# Designing a nanobody against YigI

The target is the bacterial medium/long-chain acyl-CoA thioesterase YigI.

Target sequence: MAIEIEVVREIMQMVIPFNRFLGFELTDLKPGFARMEVPFRDEFIGDPVRPALHGGVISALIDTCGGAACWTEIEPADRVSTVDLRVDYLRPGRKHRLVAEGRVIRIGNHVGVVDLTAFHSDSPSDLIACGKGVYNVRRSEG

Starting nanobody, numbered sequentially along its chain: QVQLVESGGGLVQVGGSLRLSCVVSGSYSIVYARGWYRQAPGKRREMVADIYFDGGIVYAGSVKGRFTISRDNAKKTSYLQMNNVKPEDTGVYYCRLLTYRTYWGQGTQVTVSS

A model of the two together, with the target as the first chain:
């Protein structure tokens, strides 16, 4: 992994304003893999009648995690942006810490593909969501 | 390649003010943050203030309301305005540049005396 973990953590948690606002945490990073988490907040409720996590919060964490996973396989100055994101919402999210994990399937010259899952920290075998992210990789001229 | 040069350190009386400057030179691609860190004798280097590319600012609790970080992106410079300084502010102050890696200056001594 060419980029330092602590730099990625600072970028993913503090530099990106939306991630800082949401309280995203980068909790594991290794070649081809990223884990991101977010503590629960009342603002994350998507259904006020039968409370469940907003699908947008789930999608945001999953998308960001896939970008972080891609960054483990490219040069530090390369840039990653989402081209396509598919999220299958398998069951309602609870009022609890959400975890997303990303595993790189393939990194080409210009495209990265990541397998993505989300689950609660207390029930890792009970998937809340799964999906795939496709990311554009812009290589630095170097 | 990348060089960070601090200036403005020195001796200051308790309750006084001091302004630190940091100029960055050399070639780098993206600046994610500029910051100031400090190290007192026998202690670990600690964050004093960071200013992120979007203008978001984070201060250490011990300096909130007394210190102000600012920047001039055109001049590749960051500033730390230190007001109402206390003896515990004594230490070596390092400027920091965050790109895809972290760069540090050589440090400038600040000594608070009564």
């Amino acid at each position: 992994m060419a980029i330092e973990i602590e730099v990625v953590r600072e970028i993913m948690q503090m530099v990106i304003p939306f991630n800082r606002f949401l309280g995203f945490e980068l909790t594991d990073l290794k070649p081809g893999f990223a884990r991101m988490e977010v503590p629960f907040r009342d603002e994350f409720i998507g259904d006020p009648v039968r409370p469940a996590l907003h699908g947008g919060v789930i999608s945001a964490l999953i998308d960001t995690c896939g970008g972080a996973a891609c960054w483990t396989e490219i040069e530090p100055a390369d840039r990653v942006s989402t081209v396509d994101l598919r999220v299958d919402y398998l069951r309602p999210g609870r009022k609890h810490r959400l975890v997303a994990e990303g595993r790189v399937i393939r990194i080409g010259n210009h495209v990265g593909v990541v397998d993505l899952t989300a689950f609660h920290s207390d029930s890792p075998s009970d998937l809340i969501a799964c999906g795939k992210g496709v990311y554009n990789v812009r290589r630095s001229e170097g | 390649q990348v060089q960070l040069v601090e200036s403005g350190g020195g001796l200051v009386q308790v309750g006084g003010s001091l302004r630190l400057s940091c100029v960055v030179s050399g070639s780098y691609s993206i600046v994610y943050a500029r910051g100031w860190y400090r190290q007192a004798p026998g202690k670990r280097r600690e964050m004093v203030a960071d200013i992120y590319f979007d203008g978001g600012i984070v201060y250490a609790g011990s300096v909130k309301g007394r210190f102000t970080i600012s920047r001039d992106n055109a001049k590749k410079t960051s500033y730390l305005q230190m007001n109402n300084v206390k003896p515990e502010d004594t230490g070596v102050y390092y400027c920091r540049l965050l790109t895809y890696r972290t760069y540090w200056g050589q440090g400038t001594q600040v000594t608070v005396s009564s």

All structures and binding effects described here are computed predictions, not measurements.

## Step 1: D50W

Binder Asp50, in CDR2, lies near another negative charge, target Glu10. What happens when tryptophan replaces it?

Prediction: The effect is negative, so the starting design remains the reference, the best design so far. Trp50 makes no lasting target contact. Any relief from charge repulsion may be outweighed by the cost of accommodating a bulky ring.

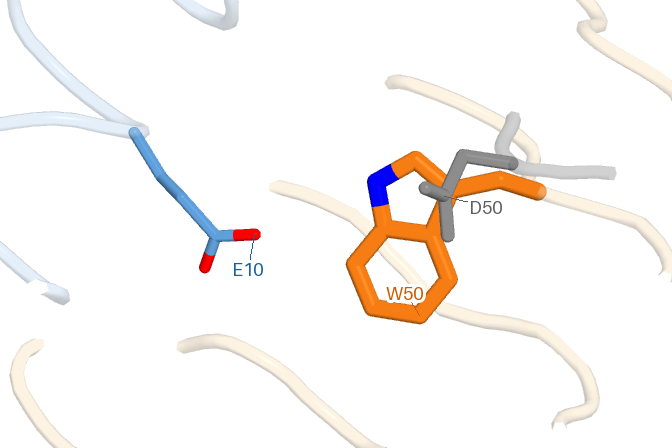
D50W beside target Glu10, with the old side chain gray, the new one orange and the target blue. In every panel, a dashed line is a polar contact in that particular model; only those that persist from model to model count as bonds in the text.

## Step 2: F53W

Binder Phe53, in CDR2, rests against target Val15 and Pro17. How does a larger aromatic ring fare?

Prediction: The effect is positive, and F53W enters the reference. Trp53 stays against Pro17 and forms a hydrogen bond to the backbone of Val15. The gain probably comes from its ring NH, a donor that phenylalanine lacks.

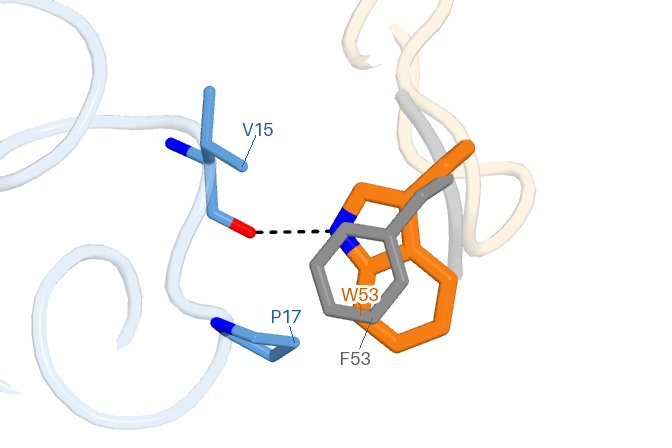
F53W with target Val15 and Pro17.

## Step 3: L98N

Binder Leu98, in CDR3, lies against target Val7 and Glu10. What follows from substituting polar asparagine?

Prediction: The effect is strongly negative, and Leu98 stays. The variant cannot be placed reliably on the target. An amide is probably a poor substitute for leucine's hydrocarbon surface against this helix.

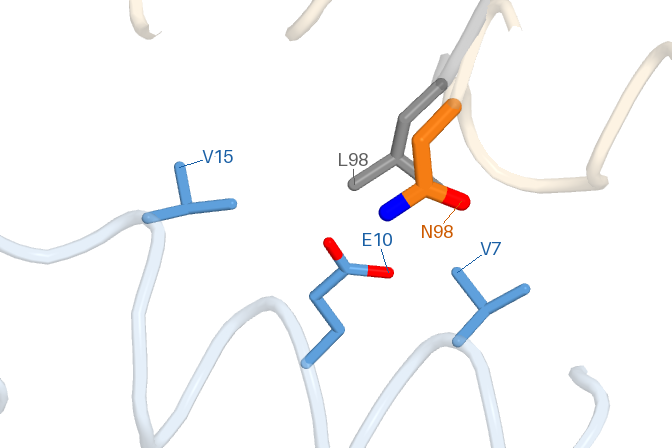
L98N overlaid on the reference pose, with target Val7, Glu10 and Val15.

## Step 4: L98K

Binder Leu98 touches both nonpolar Val7 and acidic Glu10 on the target. What does a positively charged lysine do here?

Prediction: This too is strongly negative, leaving the reference unchanged. No dependable binding arrangement emerges, despite the possibility of pairing with Glu10. Together with asparagine, lysine suggests that this position needs nonpolar packing.

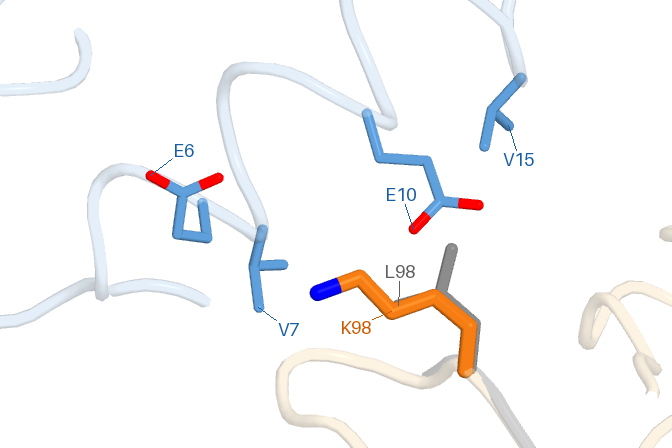
L98K overlaid on the reference pose, with target Glu6, Val7, Glu10 and Val15.

## Step 5: D50W

Binder Asp50 still sits near target Glu10. How does tryptophan fare here with Trp53 now in the binder?

Prediction: The effect is again negative, and Asp50 is kept. This time Trp50 hydrogen-bonds to Glu10, and binder Tyr100 reaches target Trp71. However, binder Tyr52 loses its packing against Glu10, and binder Asp54 loses contact with target Pro17. A new bond apparently need not repay the cost of fitting in a large side chain.

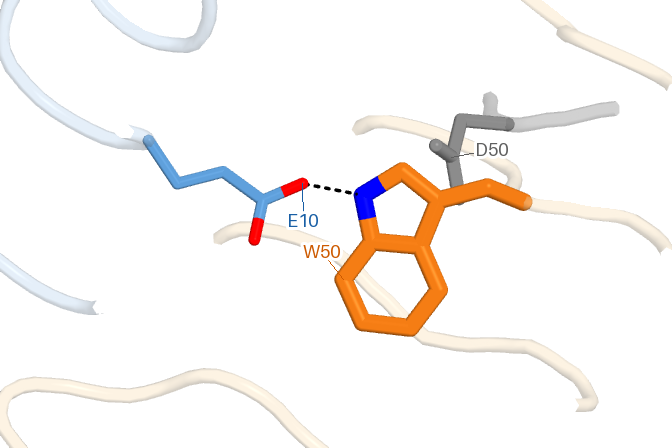
D50W with target Glu10.

## Step 6: D50G and D54Q

In CDR2, binder Asp50 neighbors target Glu10, while binder Asp54 touches target Pro17 and forms a salt bridge with target Arg20. What if they become glycine and glutamine, respectively?

Prediction: The pair has a negative effect and is dropped. Neither new residue holds a target contact. Binder Tyr52 loses its hydrogen bond and packing with Glu10, and binder Trp53 loses its bond to target Val15. Removing the salt bridge may loosen CDR2, as may the flexible glycine, but their effects cannot be separated.

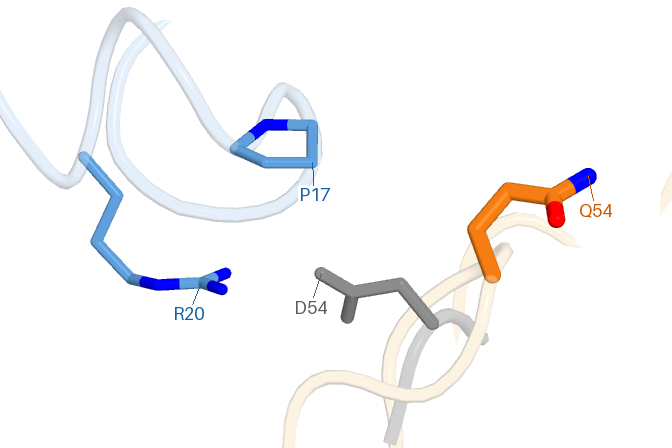
D54Q with target Pro17 and Arg20.

## Step 7: R96Y and T99D

In CDR3, binder Arg96 forms a salt bridge with target Glu10, and binder Thr99 grazes target Val7 and Ile11. What comes of tyrosine at 96 and aspartate at 99?

Prediction: The combined effect is strongly negative, and neither mutation is kept. The variant has no reliable placement. Removing a positive charge and adding a negative one near an acidic target residue is a plausible cause, though either mutation could dominate.

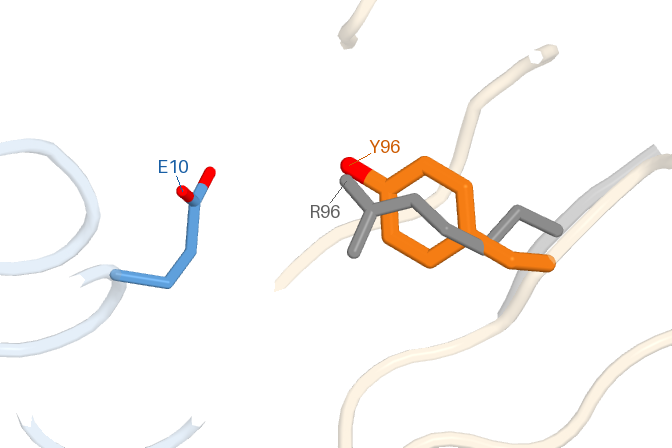
R96Y with target Glu10.

## Step 8: V58N and Y100F

Binder Val58, in CDR2, brushes target Met14, while binder Tyr100, in CDR3, rests on the target loop at Pro76 and Ala77. How do asparagine at 58 and phenylalanine at 100 compare?

Prediction: Together they have a negative effect, so the reference stands. Asn58 remains marginal to Met14, while Phe100 keeps the loop contacts and adds target Trp71. These contacts do not explain the decline, and neither mutation can be blamed alone.

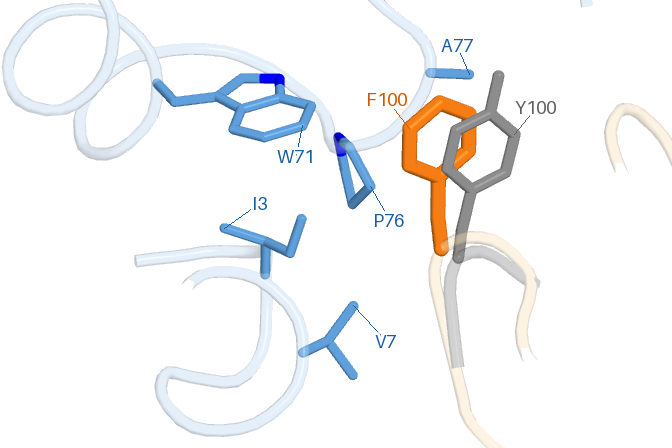
Y100F with target Ile3, Val7, Trp71, Pro76 and Ala77.

## Step 9: Y32E

Binder Tyr32, in CDR1, covers target Ile11 and Val15. What is the effect of glutamate here?

Prediction: It is negative, and the mutation is set aside. Glu32 keeps Val15 and forms a salt bridge with target Arg79, but gives up Ile11. Binder Trp53 gains packing against Val15, while binder Tyr52 loses packing against target Glu10. The charge pair seems not to compensate for poorer coverage of the hydrophobic patch.

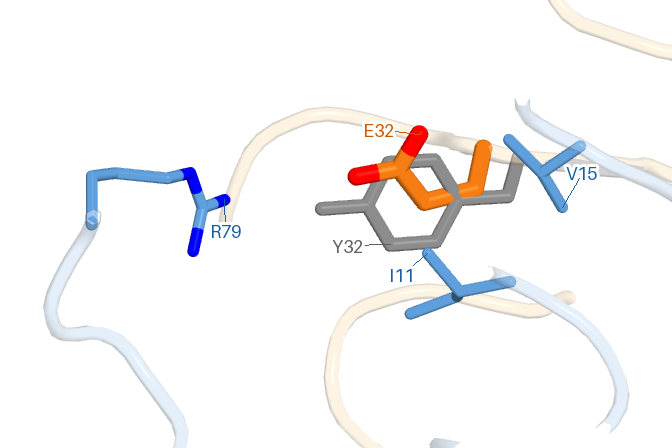
Y32E with target Ile11, Val15 and Arg79.

## Step 10: Y32A

Alanine trims binder Tyr32, which contacts target Ile11 and Val15, to a methyl group. How does the design respond?

Prediction: The effect is strongly negative, and the reference is unchanged. No trustworthy pose is found. Although nonpolar, alanine is probably too short to cover the patch, which even glutamate partly reaches.

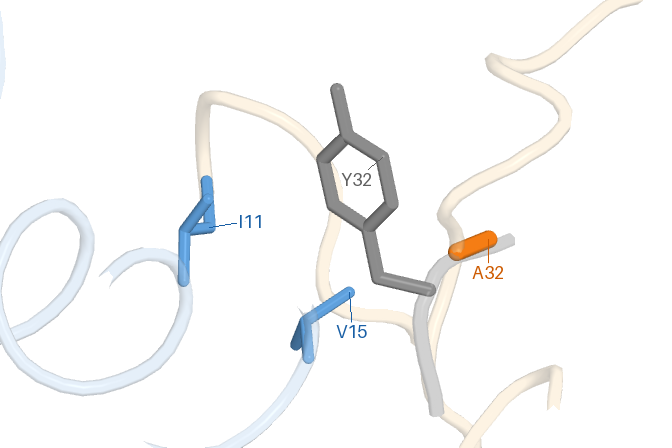
Y32A with target Ile11 and Val15.

## Step 11: T99W

Binder Thr99 makes only glancing contact with target Val7 and Ile11. What happens with a much larger tryptophan?

Prediction: A strongly negative effect keeps Thr99 in place. Trp99 merely skims Val7. Binder Tyr32 gains a hydrogen bond to target Arg79, and binder Trp53 gains packing with target Val15. However, binder Tyr52 loses its bond and packing with target Glu10, and binder Tyr100 leaves target Ala77. The bulk may shift the interface while adding little contact of its own.

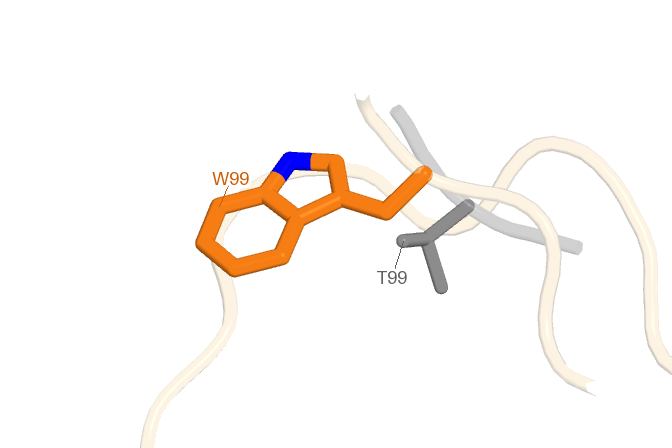
T99W, with no target residue near enough to be drawn.

## Step 12: Y32L and Y100F

Binder Tyr32 lies on target Ile11 and Val15, and binder Tyr100 on target Pro76 and Ala77. What if they become leucine and phenylalanine, respectively?

Prediction: The effect is positive, and both mutations join F53W in the reference. Leu32 preserves the contacts with Ile11 and Val15. Phe100 keeps the loop contacts and also reaches target Ile3, Ile11 and Trp71. Sizable side chains without hydroxyl groups probably suit this hydrophobic surface. Neither mutation earns the credit alone, particularly as Y100F also belongs to the negative pair in step 8.

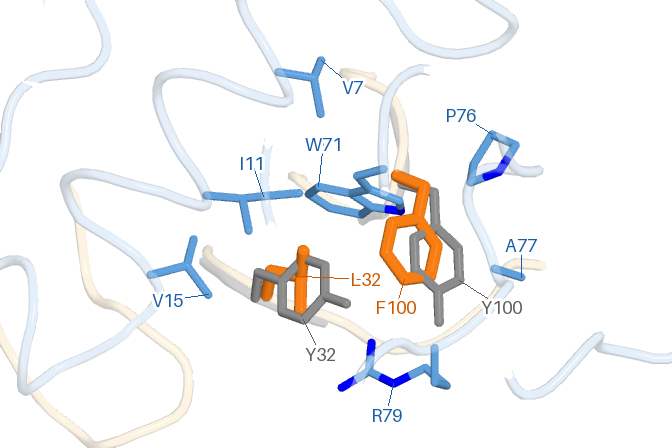
Y32L and Y100F with target residues including Ile11, Val15, Trp71, Pro76 and Ala77.

## Step 13: R101E

Binder Arg101, in CDR3, lightly touches target Val7. What does reversing its charge with glutamate do?

Prediction: The effect is roughly neutral, and the reference retains Arg101. Glu101 has the same faint contact with Val7, suggesting that charge matters little at this peripheral position.

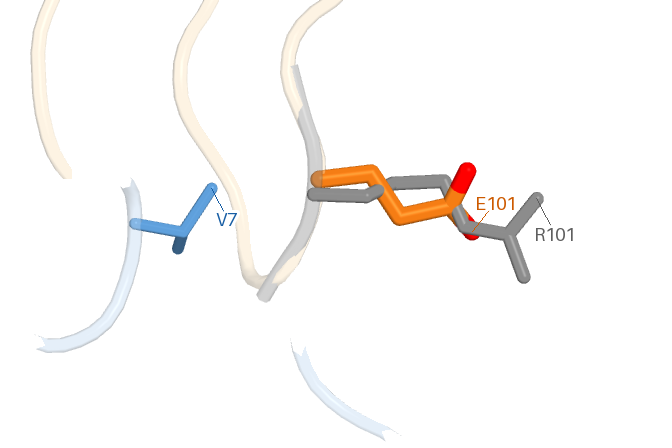
R101E with target Val7.

## Step 14: F100T

Binder Phe100 nestles among target Ile3, Ile11, Trp71, Pro76 and Ala77. How does the smaller threonine fare?

Prediction: Its effect is negative, so Phe100 stays. Thr100 contacts only Pro76. A short, partly polar side chain probably cannot span the gap between the target's helices and loop.

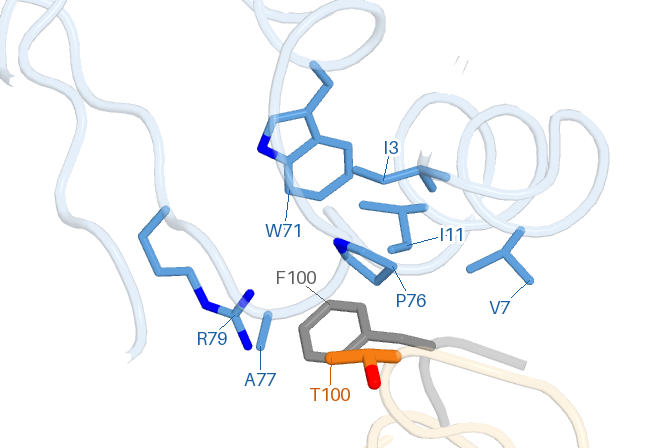
F100T with target residues including Ile3, Ile11, Trp71, Pro76 and Ala77.

## Step 15: F100R

Binder Phe100 spans target Ile3, Ile11, Trp71, Pro76 and Ala77. What happens with a long, flexible arginine?

Prediction: The effect is negative, and Phe100 is again retained. Arg100 contacts only Ala77. Length alone appears insufficient, as this largely nonpolar site probably prefers a hydrophobic ring to a charged group.

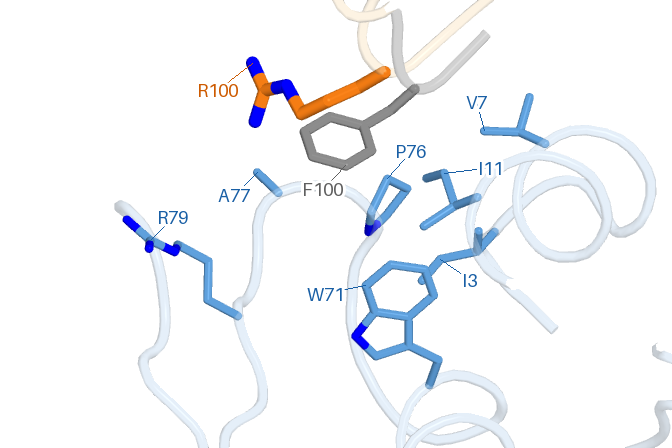
F100R with target residues including Ile11, Trp71, Pro76, Ala77 and Arg79.

## Step 16: G56Y

Binder Gly56, in CDR2, is just within reach of target Arg20. What results from placing tyrosine here?

Prediction: The effect is positive, and G56Y is carried into the reference. Tyr56 lies against target Met14 and Arg20. Binder Asp54 loses contact with target Pro17 but keeps its salt bridge to Arg20. The ring probably helps by covering surface that glycine leaves open.

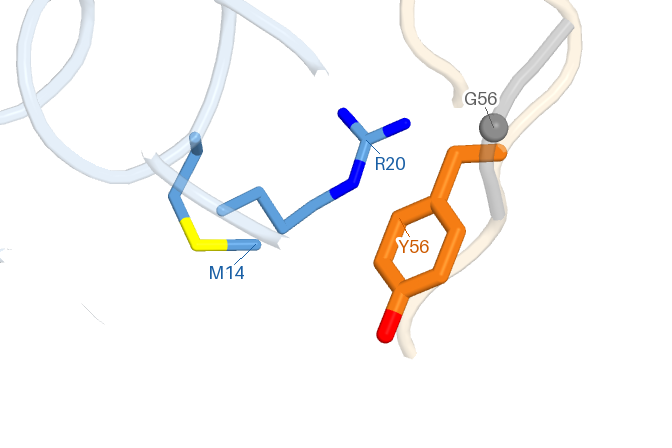
G56Y with target Met14 and Arg20.

## The design with Y32L, F53W, G56Y and Y100F

The best design overall carries these four mutations. Their combined predicted effect relative to the start is strongly positive, and the interface is modelled with confidence.

Final sequence: QVQLVESGGGLVQVGGSLRLSCVVSGSYSIVLARGWYRQAPGKRREMVADIYWDGYIVYAGSVKGRFTISRDNAKKTSYLQMNNVKPEDTGVYYCRLLTFRTYWGQGTQVTVSS

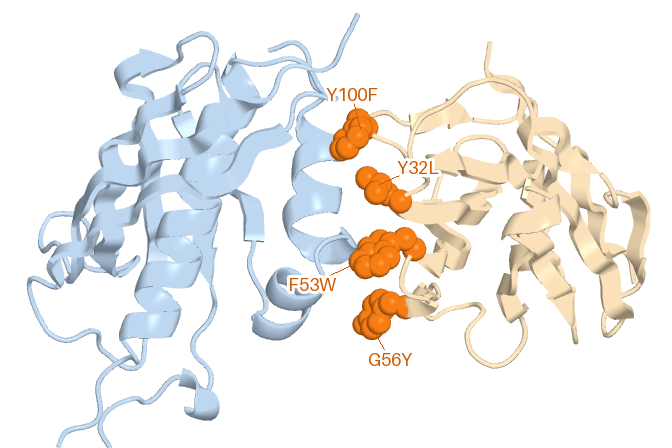
The whole final complex, with the target pale blue, the binder pale orange and the side chains that differ from the start as orange spheres.

## What YigI wants from a binder

The predictions favor nonpolar coverage of the target's helical surface at Val7, Ile11 and Val15, supplied by binder Leu32 and Leu98. Binder Phe100 extends that coverage from target Ile11 to Trp71, Pro76 and Ala77. In CDR2 they favor aromatic residues: Tyr52 against target Met14 and Val15, Trp53 against target Pro17 with a hydrogen bond to the Val15 backbone, and Tyr56 against target Met14 and Arg20.

The favored design also keeps its polar partners, with binder Tyr52 and Arg96 engaging target Glu10 and binder Asp54 pairing with target Arg20, although none of these is tested by a single mutation.

On the binder, the predictions argue against polar or charged replacements at 98 and 100, a tiny or acidic residue at 32, and tryptophan at 50 or 99. Asp50 is preferred to the alternatives tried despite its like-charged neighbor. A new hydrogen bond or salt bridge appears worthwhile only when the surrounding contacts largely survive.